The target was an oxidoreductase from the TACK group of archaea, possibly a single domain of the protein.

Target sequence: MAQQIFILRDPLRCSGCRLCEVACSLHHEGTVWPEASRIRVFELYPGVDVPQTCAQCRDYPCIKACGQAALRVDEKTGAVIVDEAKCTGCGDCVRACPGKVMRLHPKTGKAMVCDLCGGEPECVKACQDAGFHALQVVPYESVALKIYSIFPEEVARRLHETLYGGEEVFLG

Starting minibinder: MLKKILKELKKVEFSEEKIKEFLEKYEDIEFEVYPPEEVKNGAIEIILWLEDEEGEKGIVFIYFNKKGKYSYMIQ

Backbone model:
Amino acid sequence: MAQQIFILRDPLRCSGCRLCEVACSLHHEGTVWPEASRIRVFELYPGVDVPQTCAQCRDYPCIKACGQAALRVDEKTGAVIVDEAKCTGCGDCVRACPGKVMRLHPKTGKAMVCDLCGGEPECVKACQDAGFHALQVVPYESVALKIYSIFPEEVARRLHETLYGGEEVFLG
Amino acid sequence: MLKKILKELKKVEFSEEKIKEFLEKYEDIEFEVYPPEEVKNGAIEIILWLEDEEGEKGIVFIYFNKKGKYSYMIQ
């Protein structure tokens, strides 16, 4: 099997700058367009930023939910790929995504999800070029995926408790 | 092994250099250590590439702060 990749995300190093969203939309859409970004930064508490993209779930709930067979896994990279010609824009895959990162494109209404940029993710390049290193490419087989089914809100809550212990940072 | 590392980490000085020296005692652990200047809230971050006793791989992020508290997250 080709060596599949995974975008490791480290909220402890994320600045919330959203350069990953800028790079993602610029690459896929040709313009800076945060609403069309396939990676999302969730800001649920002051000082807690959670960069979230496709978890490449082992059971692929988005693919199972699609009644049009419009979704498949790219064996080379491990990315979930949308066939826009088959996609009706029904949103079933969006509702099935545990990470809240499968979305409908704001203009076409078709399913939109991280495709790993064919093996060289632009969001990772942008994050590292900015010096934050919250994102990095690792082999898919090196991750346990133990947090892949956790909603971003719960990830943010756990991180907040970890970083701050429920003290001075609860200014909201 | 993770539990042993976490238990002993409490005894290590809050210093990138001392944490690296501590982790180097574990022969087969690949790790990275990042200083407080690069991590939110002034913590030191440790990233470990581990296998459990069943051979399952995992990446562990450990947040270690000046007060000697730690937390961790398994990717």

Nothing was measured in the lab, and every structure and outcome here is a computed prediction.

Step 1 made two substitutions in the starting binder, the initial reference: E45K and S71I. E45 lay against the target's R13, near the like-charged D10, and S71 rested on the target's T162. Following the pair, the complex showed impaired predicted binding. The variant could not be placed reliably, and neither substitution could be singled out.

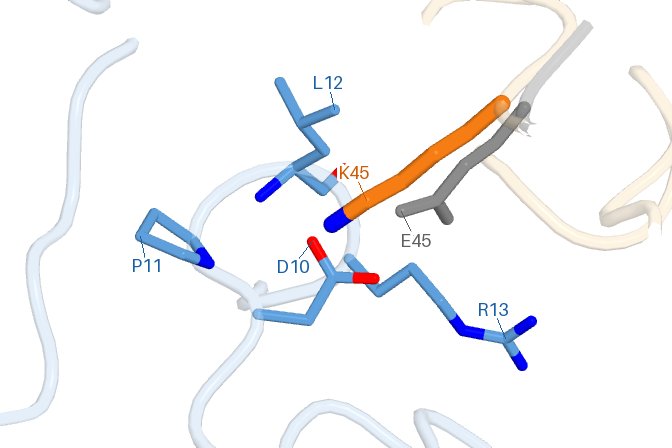
E45K near target D10, L12 and R13, with the variant laid onto the earlier pose, the old side chain gray, the new one orange and target residues blue. Throughout, dashed lines are the polar contacts of just the one model drawn; a bond that most other predictions lack is treated as absent in the text.

Step 2 tried G58H, at a strand glycine that grazed the target's S142 and A144. The variant's predicted affinity sank below the reference, and its placement was uncertain. A histidine ring may have needed more room than the site offered.

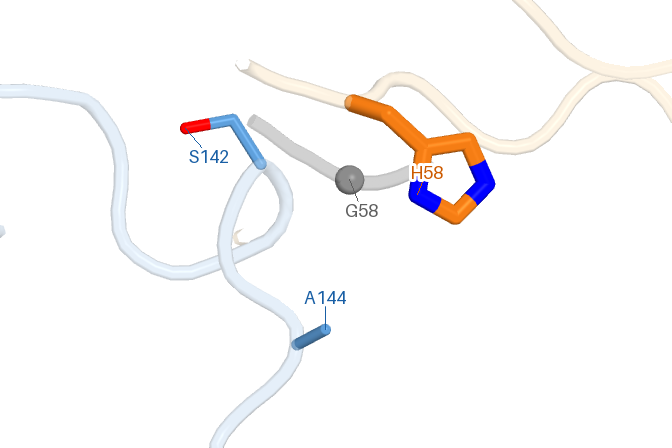
G58H with target S142 and A144.

Step 3 combined N41G and S71F. N41, in a loop, hydrogen-bonded to the backbone of target L163 and leaned on Y164, while S71 touched target T162. Predicted binding improved, and the variant became the reference. G41 kept only faint contact, but F71 lay against V155, R158 and L159 of a target helix, and binder E45 gained a salt bridge to target R13. Covering that largely nonpolar patch with a ring plausibly helped, although the two substitutions were not separated.

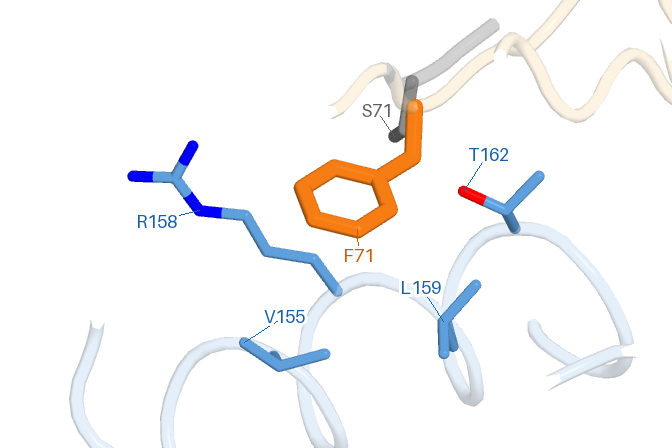
S71F with target V155, R158, L159 and T162, the old binder laid onto the new pose.

Step 4 applied G58H to the new reference, where the glycine brushed target S142, V143 and A144. Following the substitution, modelled binding was impaired. No dependable pose emerged, again suggesting crowding against this target loop.

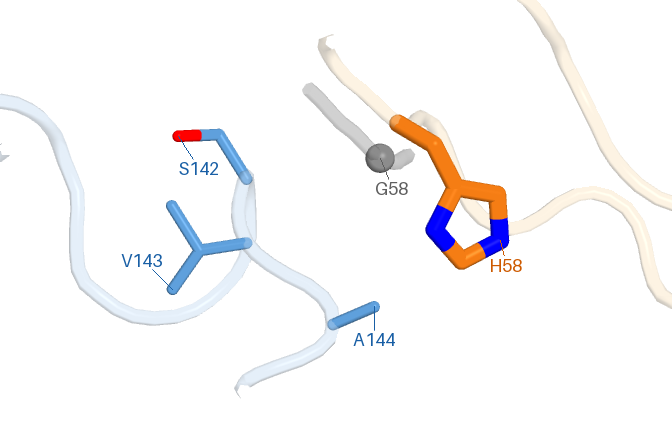
G58H with target S142, V143 and A144.

Step 5 tested Q75L. The binder's last residue lay against target L8 and shared a backbone hydrogen bond with A144. The variant's computed affinity fell below the reference, with no trustworthy placement. Leucine lacks glutamine's amide, which may have suited a site lined with target backbone.

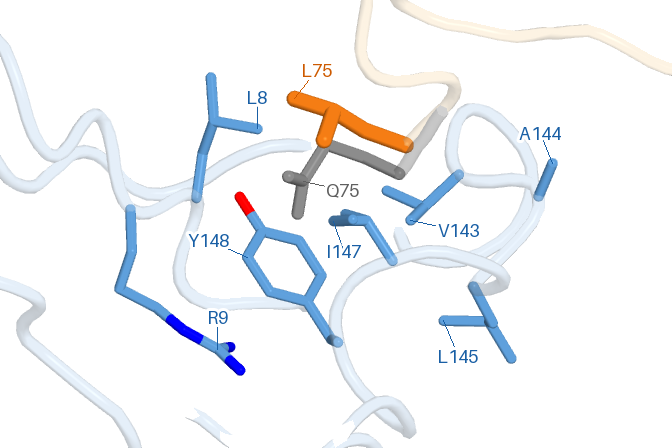
Q75L with target L8, R9, A144 and L145.

Step 6 introduced K69V, at a strand position in marginal contact with the target's E161 and T162. Predicted binding worsened, and the pose was unresolved. Losing a positive charge near E161 might have mattered, but such slight contacts explained little.

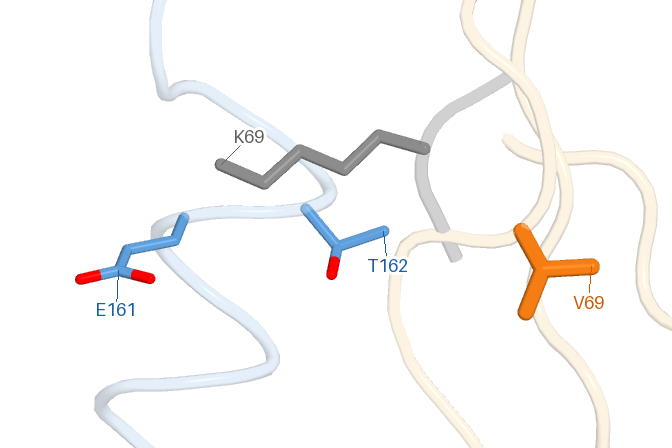
K69V near target E161 and T162, the variant laid onto the earlier pose.

Step 7 made M73L, where methionine sat against the target's P11 and V155. Following it, the complex showed greatly improved predicted binding, and the substitution was kept. L73 still touched P11, while binder K57 gained a backbone hydrogen bond to target L145 and binder K40 one to the backbone of target G47. The less flexible leucine may have seated the binder's sheet better, though its own contacts did not account for so large a gain.

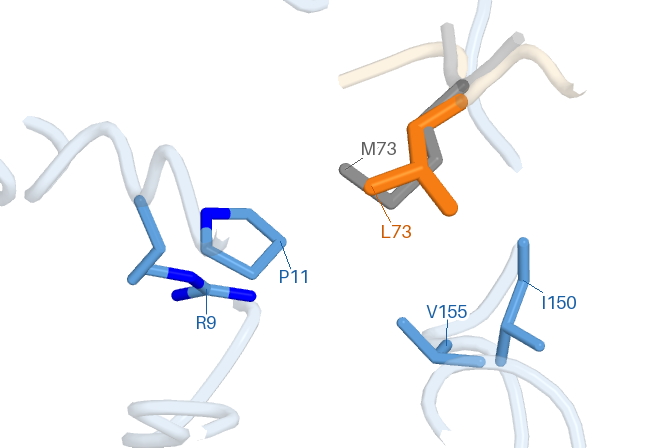
M73L with target R9, P11, I150 and V155.

Step 8 returned to G58H, with the glycine now hydrogen-bonded, backbone to backbone, to target S142. The variant's predicted affinity dropped far below the reference, and no credible complex was obtained. All three results suggested that a bulky side chain obstructed the close approach of the two backbones.

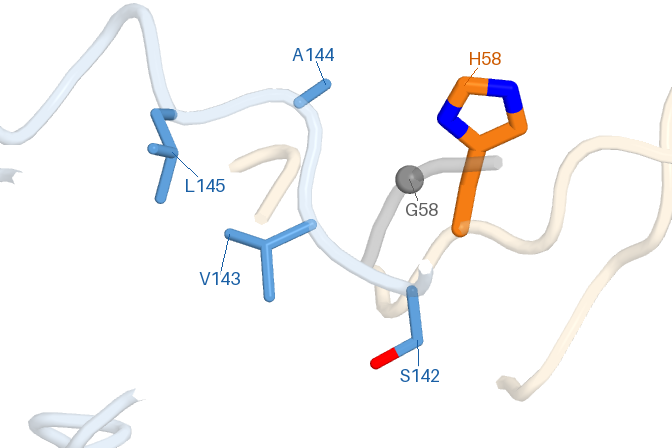
G58H with target S142, V143, A144 and L145.

Step 9 tried K67Y, at a loop lysine that only skimmed the target's G166. Computed binding worsened. Y67 found no consistent partner on the target, so the ring apparently added nothing, but the contacts left the decline unexplained.

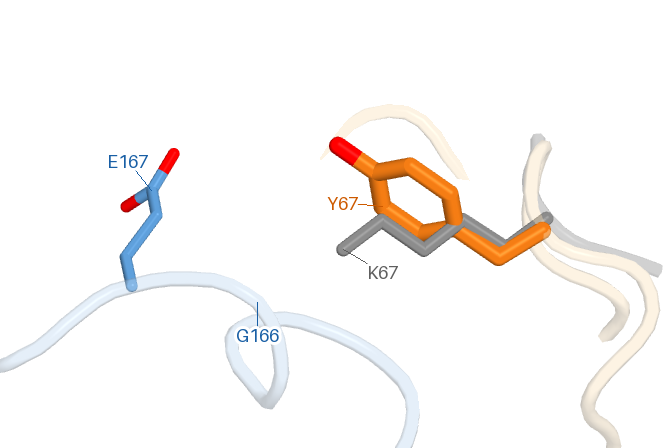
K67Y with target G166 and E167.

Step 10 paired E38N with N65Q. E38 grazed target R13, and N65 hydrogen-bonded to the backbone of target T162. Following these substitutions, predicted binding was severely impaired. N38 had no lasting contact, Q65 merely brushed target T162 and L163, and the salt bridge from binder E56 to target R58 disappeared. Glutamine may have been too long for the T162 bond, though removing a negative charge near R13 could also have contributed.

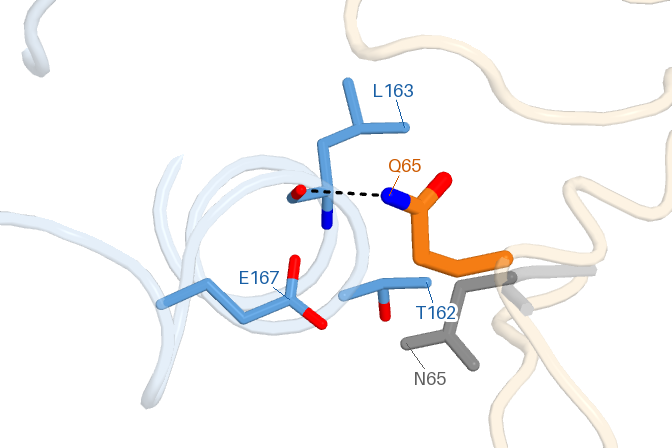
N65Q with target T162, L163 and E167.

Step 11 combined K40F and I74D. K40 touched target L12 and L163, hydrogen-bonded to the backbone of C14 and G47, and formed a salt bridge with D49. I74 skimmed target L145 and K146. The variant's modelled affinity sank far below the reference. F40 spread across target L12 through S15 and F132, and D74 gained a salt bridge to target K146 and a backbone bond to I147. These additions perhaps could not repay the loss of lysine's polar bonds and of binder K57's backbone bonds to target A144 and L145.

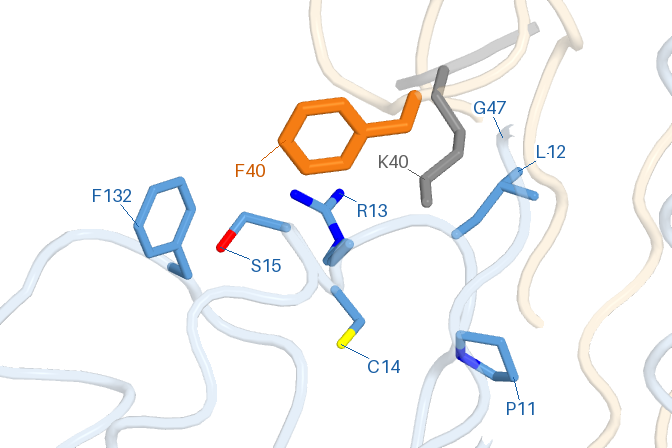
K40F with target L12, R13, C14, S15, G47 and F132.

Step 12 made E45Y and F71Y. E45 touched target L12 and formed a salt bridge with R13, while F71 covered target V155, R158, L159 and T162. Predicted binding worsened sharply, leaving no reliable pose. The lost charge, the added bulk at 45 or a hydroxyl on the nonpolar patch could each have been responsible.

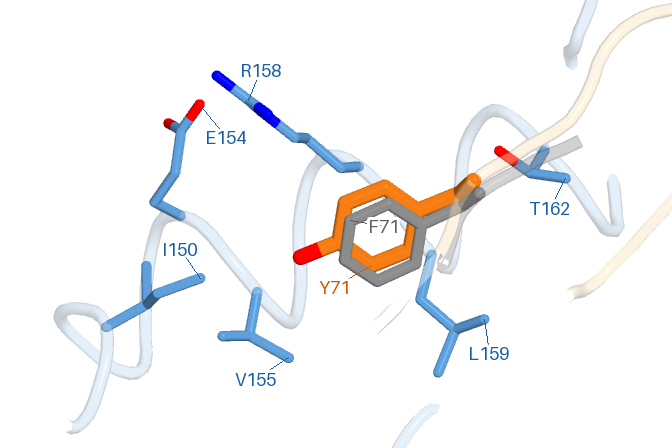
F71Y with target V155, R158, L159 and T162.

Step 13 tested V39M with E45K. V39 lay against target L12 and R13, and E45 paired with R13 while sitting near D10. Following the two substitutions, computed binding was impaired. M39 retained only L12. K45 formed a salt bridge with D10 but now faced the positive R13, exchanging one repulsion for another. The site may have preferred an acid, although V39M confounded the comparison.

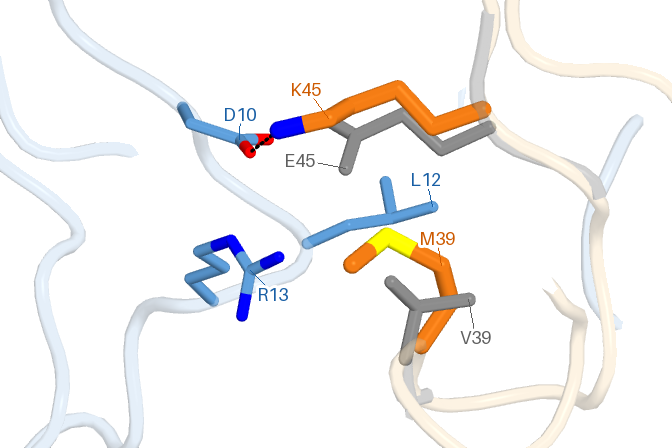
E45K and V39M with target D10, L12 and R13.

Step 14 introduced A43V, at a loop alanine that scarcely reached the target's L163. The variant's predicted affinity rose above the reference, which it replaced. V43 nestled against both target L12 and L163, and its two extra methyl groups probably filled space between these leucines. The gain came even though binder K40 lost its salt bridge to target D49.

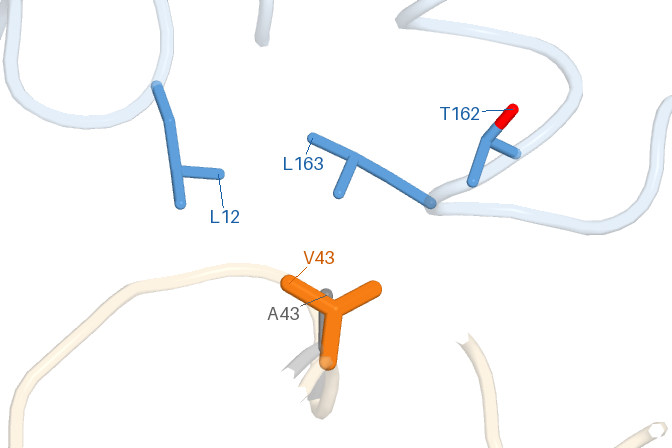
A43V with target L12, T162 and L163.

Step 15 tried N65V, at the asparagine hydrogen-bonded to the backbone of target T162. Modelled binding worsened. V65 touched T162 without that bond, and binder K40 and V43 both lost contact with target L163. As with glutamine, the result suggested that asparagine's short amide helped hold the binder against this helix.

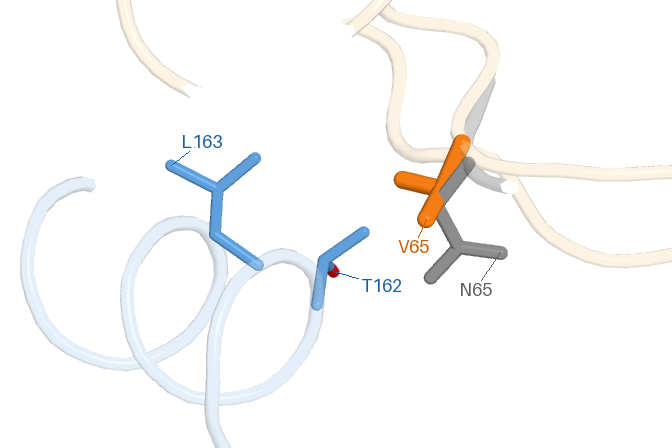
N65V with target T162 and L163.

Step 16 combined E45D and Y63K. E45 contacted target L12 and R13, while Y63 hydrogen-bonded to target D10 and lay against L12 and L159. Following the pair, predicted binding was heavily impaired, and the binder could not be positioned with confidence. Aspartate may have fallen short of R13, or lysine may have been a poor replacement for a ring between two leucines.

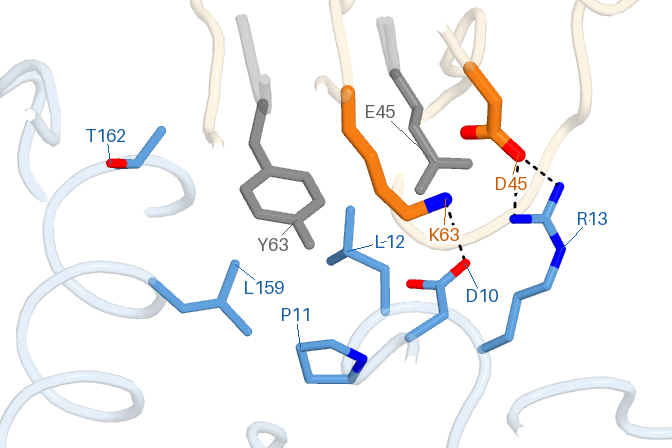
Y63K and E45D with target D10, L12, R13 and L159.

Step 17 made E45A and F61A. E45 held the salt bridge to target R13, and F61 rested on target L8 and D10. The variant's computed affinity fell far below the reference, with no convincing pose. Trimming both side chains presumably hollowed out the interface, but their shares of the loss were unknown.

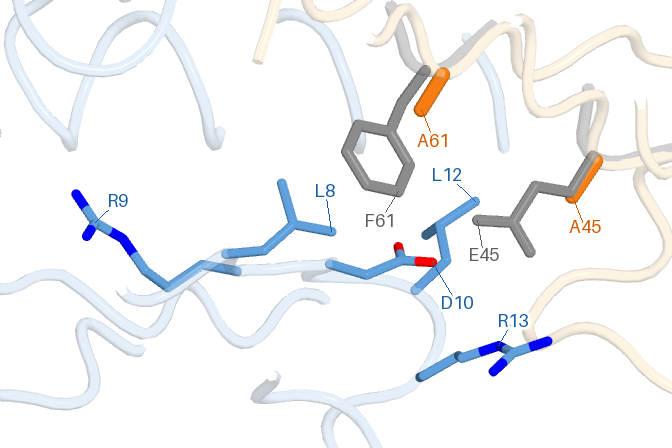
E45A and F61A with target L8, R9, D10, L12 and R13.

Step 18 tested F61M, at the same ring against target L8 and D10. Predicted binding held about level, and the reference was retained. M61 kept both contacts and added target R9, suggesting that nonpolar bulk sufficed here without an aromatic ring.

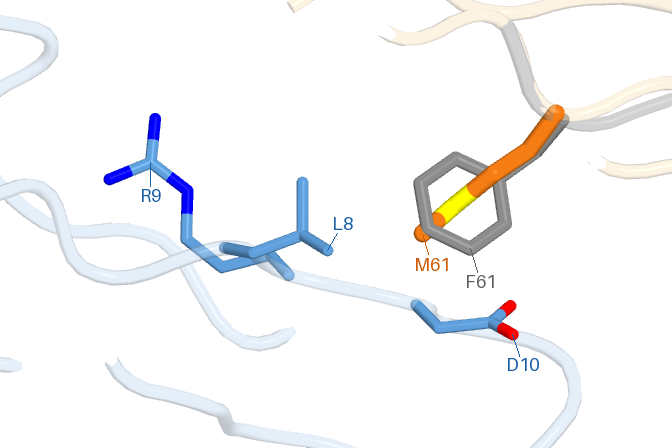
F61M with target L8, R9 and D10.

The best design was the one from step 14, carrying N41G, A43V, S71F and M73L. Its interface was modelled with confidence, and its predicted binding was far better than that of the starting binder.

Final sequence: MLKKILKELKKVEFSEEKIKEFLEKYEDIEFEVYPPEEVKGGVIEIILWLEDEEGEKGIVFIYFNKKGKYFYLIQ

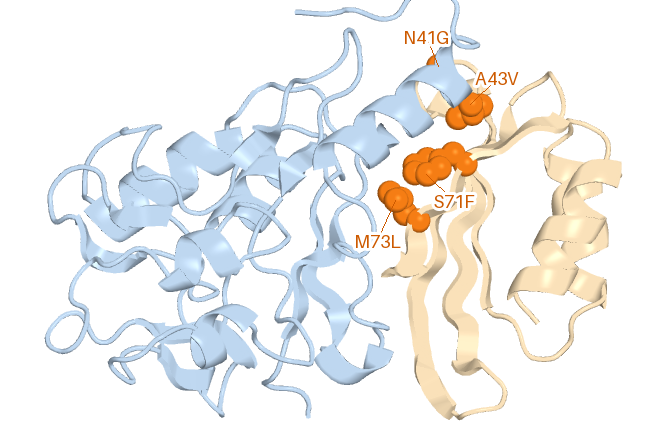
The final complex, with the target pale blue, the binder pale orange and the side chains that differ from the start as orange spheres.

The predictions favored a binder that covered the target's L8, P11, L12 and the helix from V155 to L163 with closely fitting nonpolar side chains. The clearest evidence was for leucine at binder position 73 and valine at 43. Phenylalanine or methionine served at 61, while F71 was supported only alongside G41.

Around this core, the predictions favored a short amide at binder position 65 for the backbone of target T162, glutamine at 75 near target R9, and glycine at 58, where the binder's strand ran beside target S142 to A144. Binder K40 bonded to the backbone of target C14 and G47, E45 paired with target R13, and Y63 bonded to target D10. Keeping these three looked prudent, although each was changed only together with another residue.

The predictions disfavored histidine at binder position 58, leucine at 75, valine at 65, and the replacements tried for the peripheral lysines at 67 and 69. Variants that gained a new salt bridge while giving up established polar bonds were also predicted to bind less well.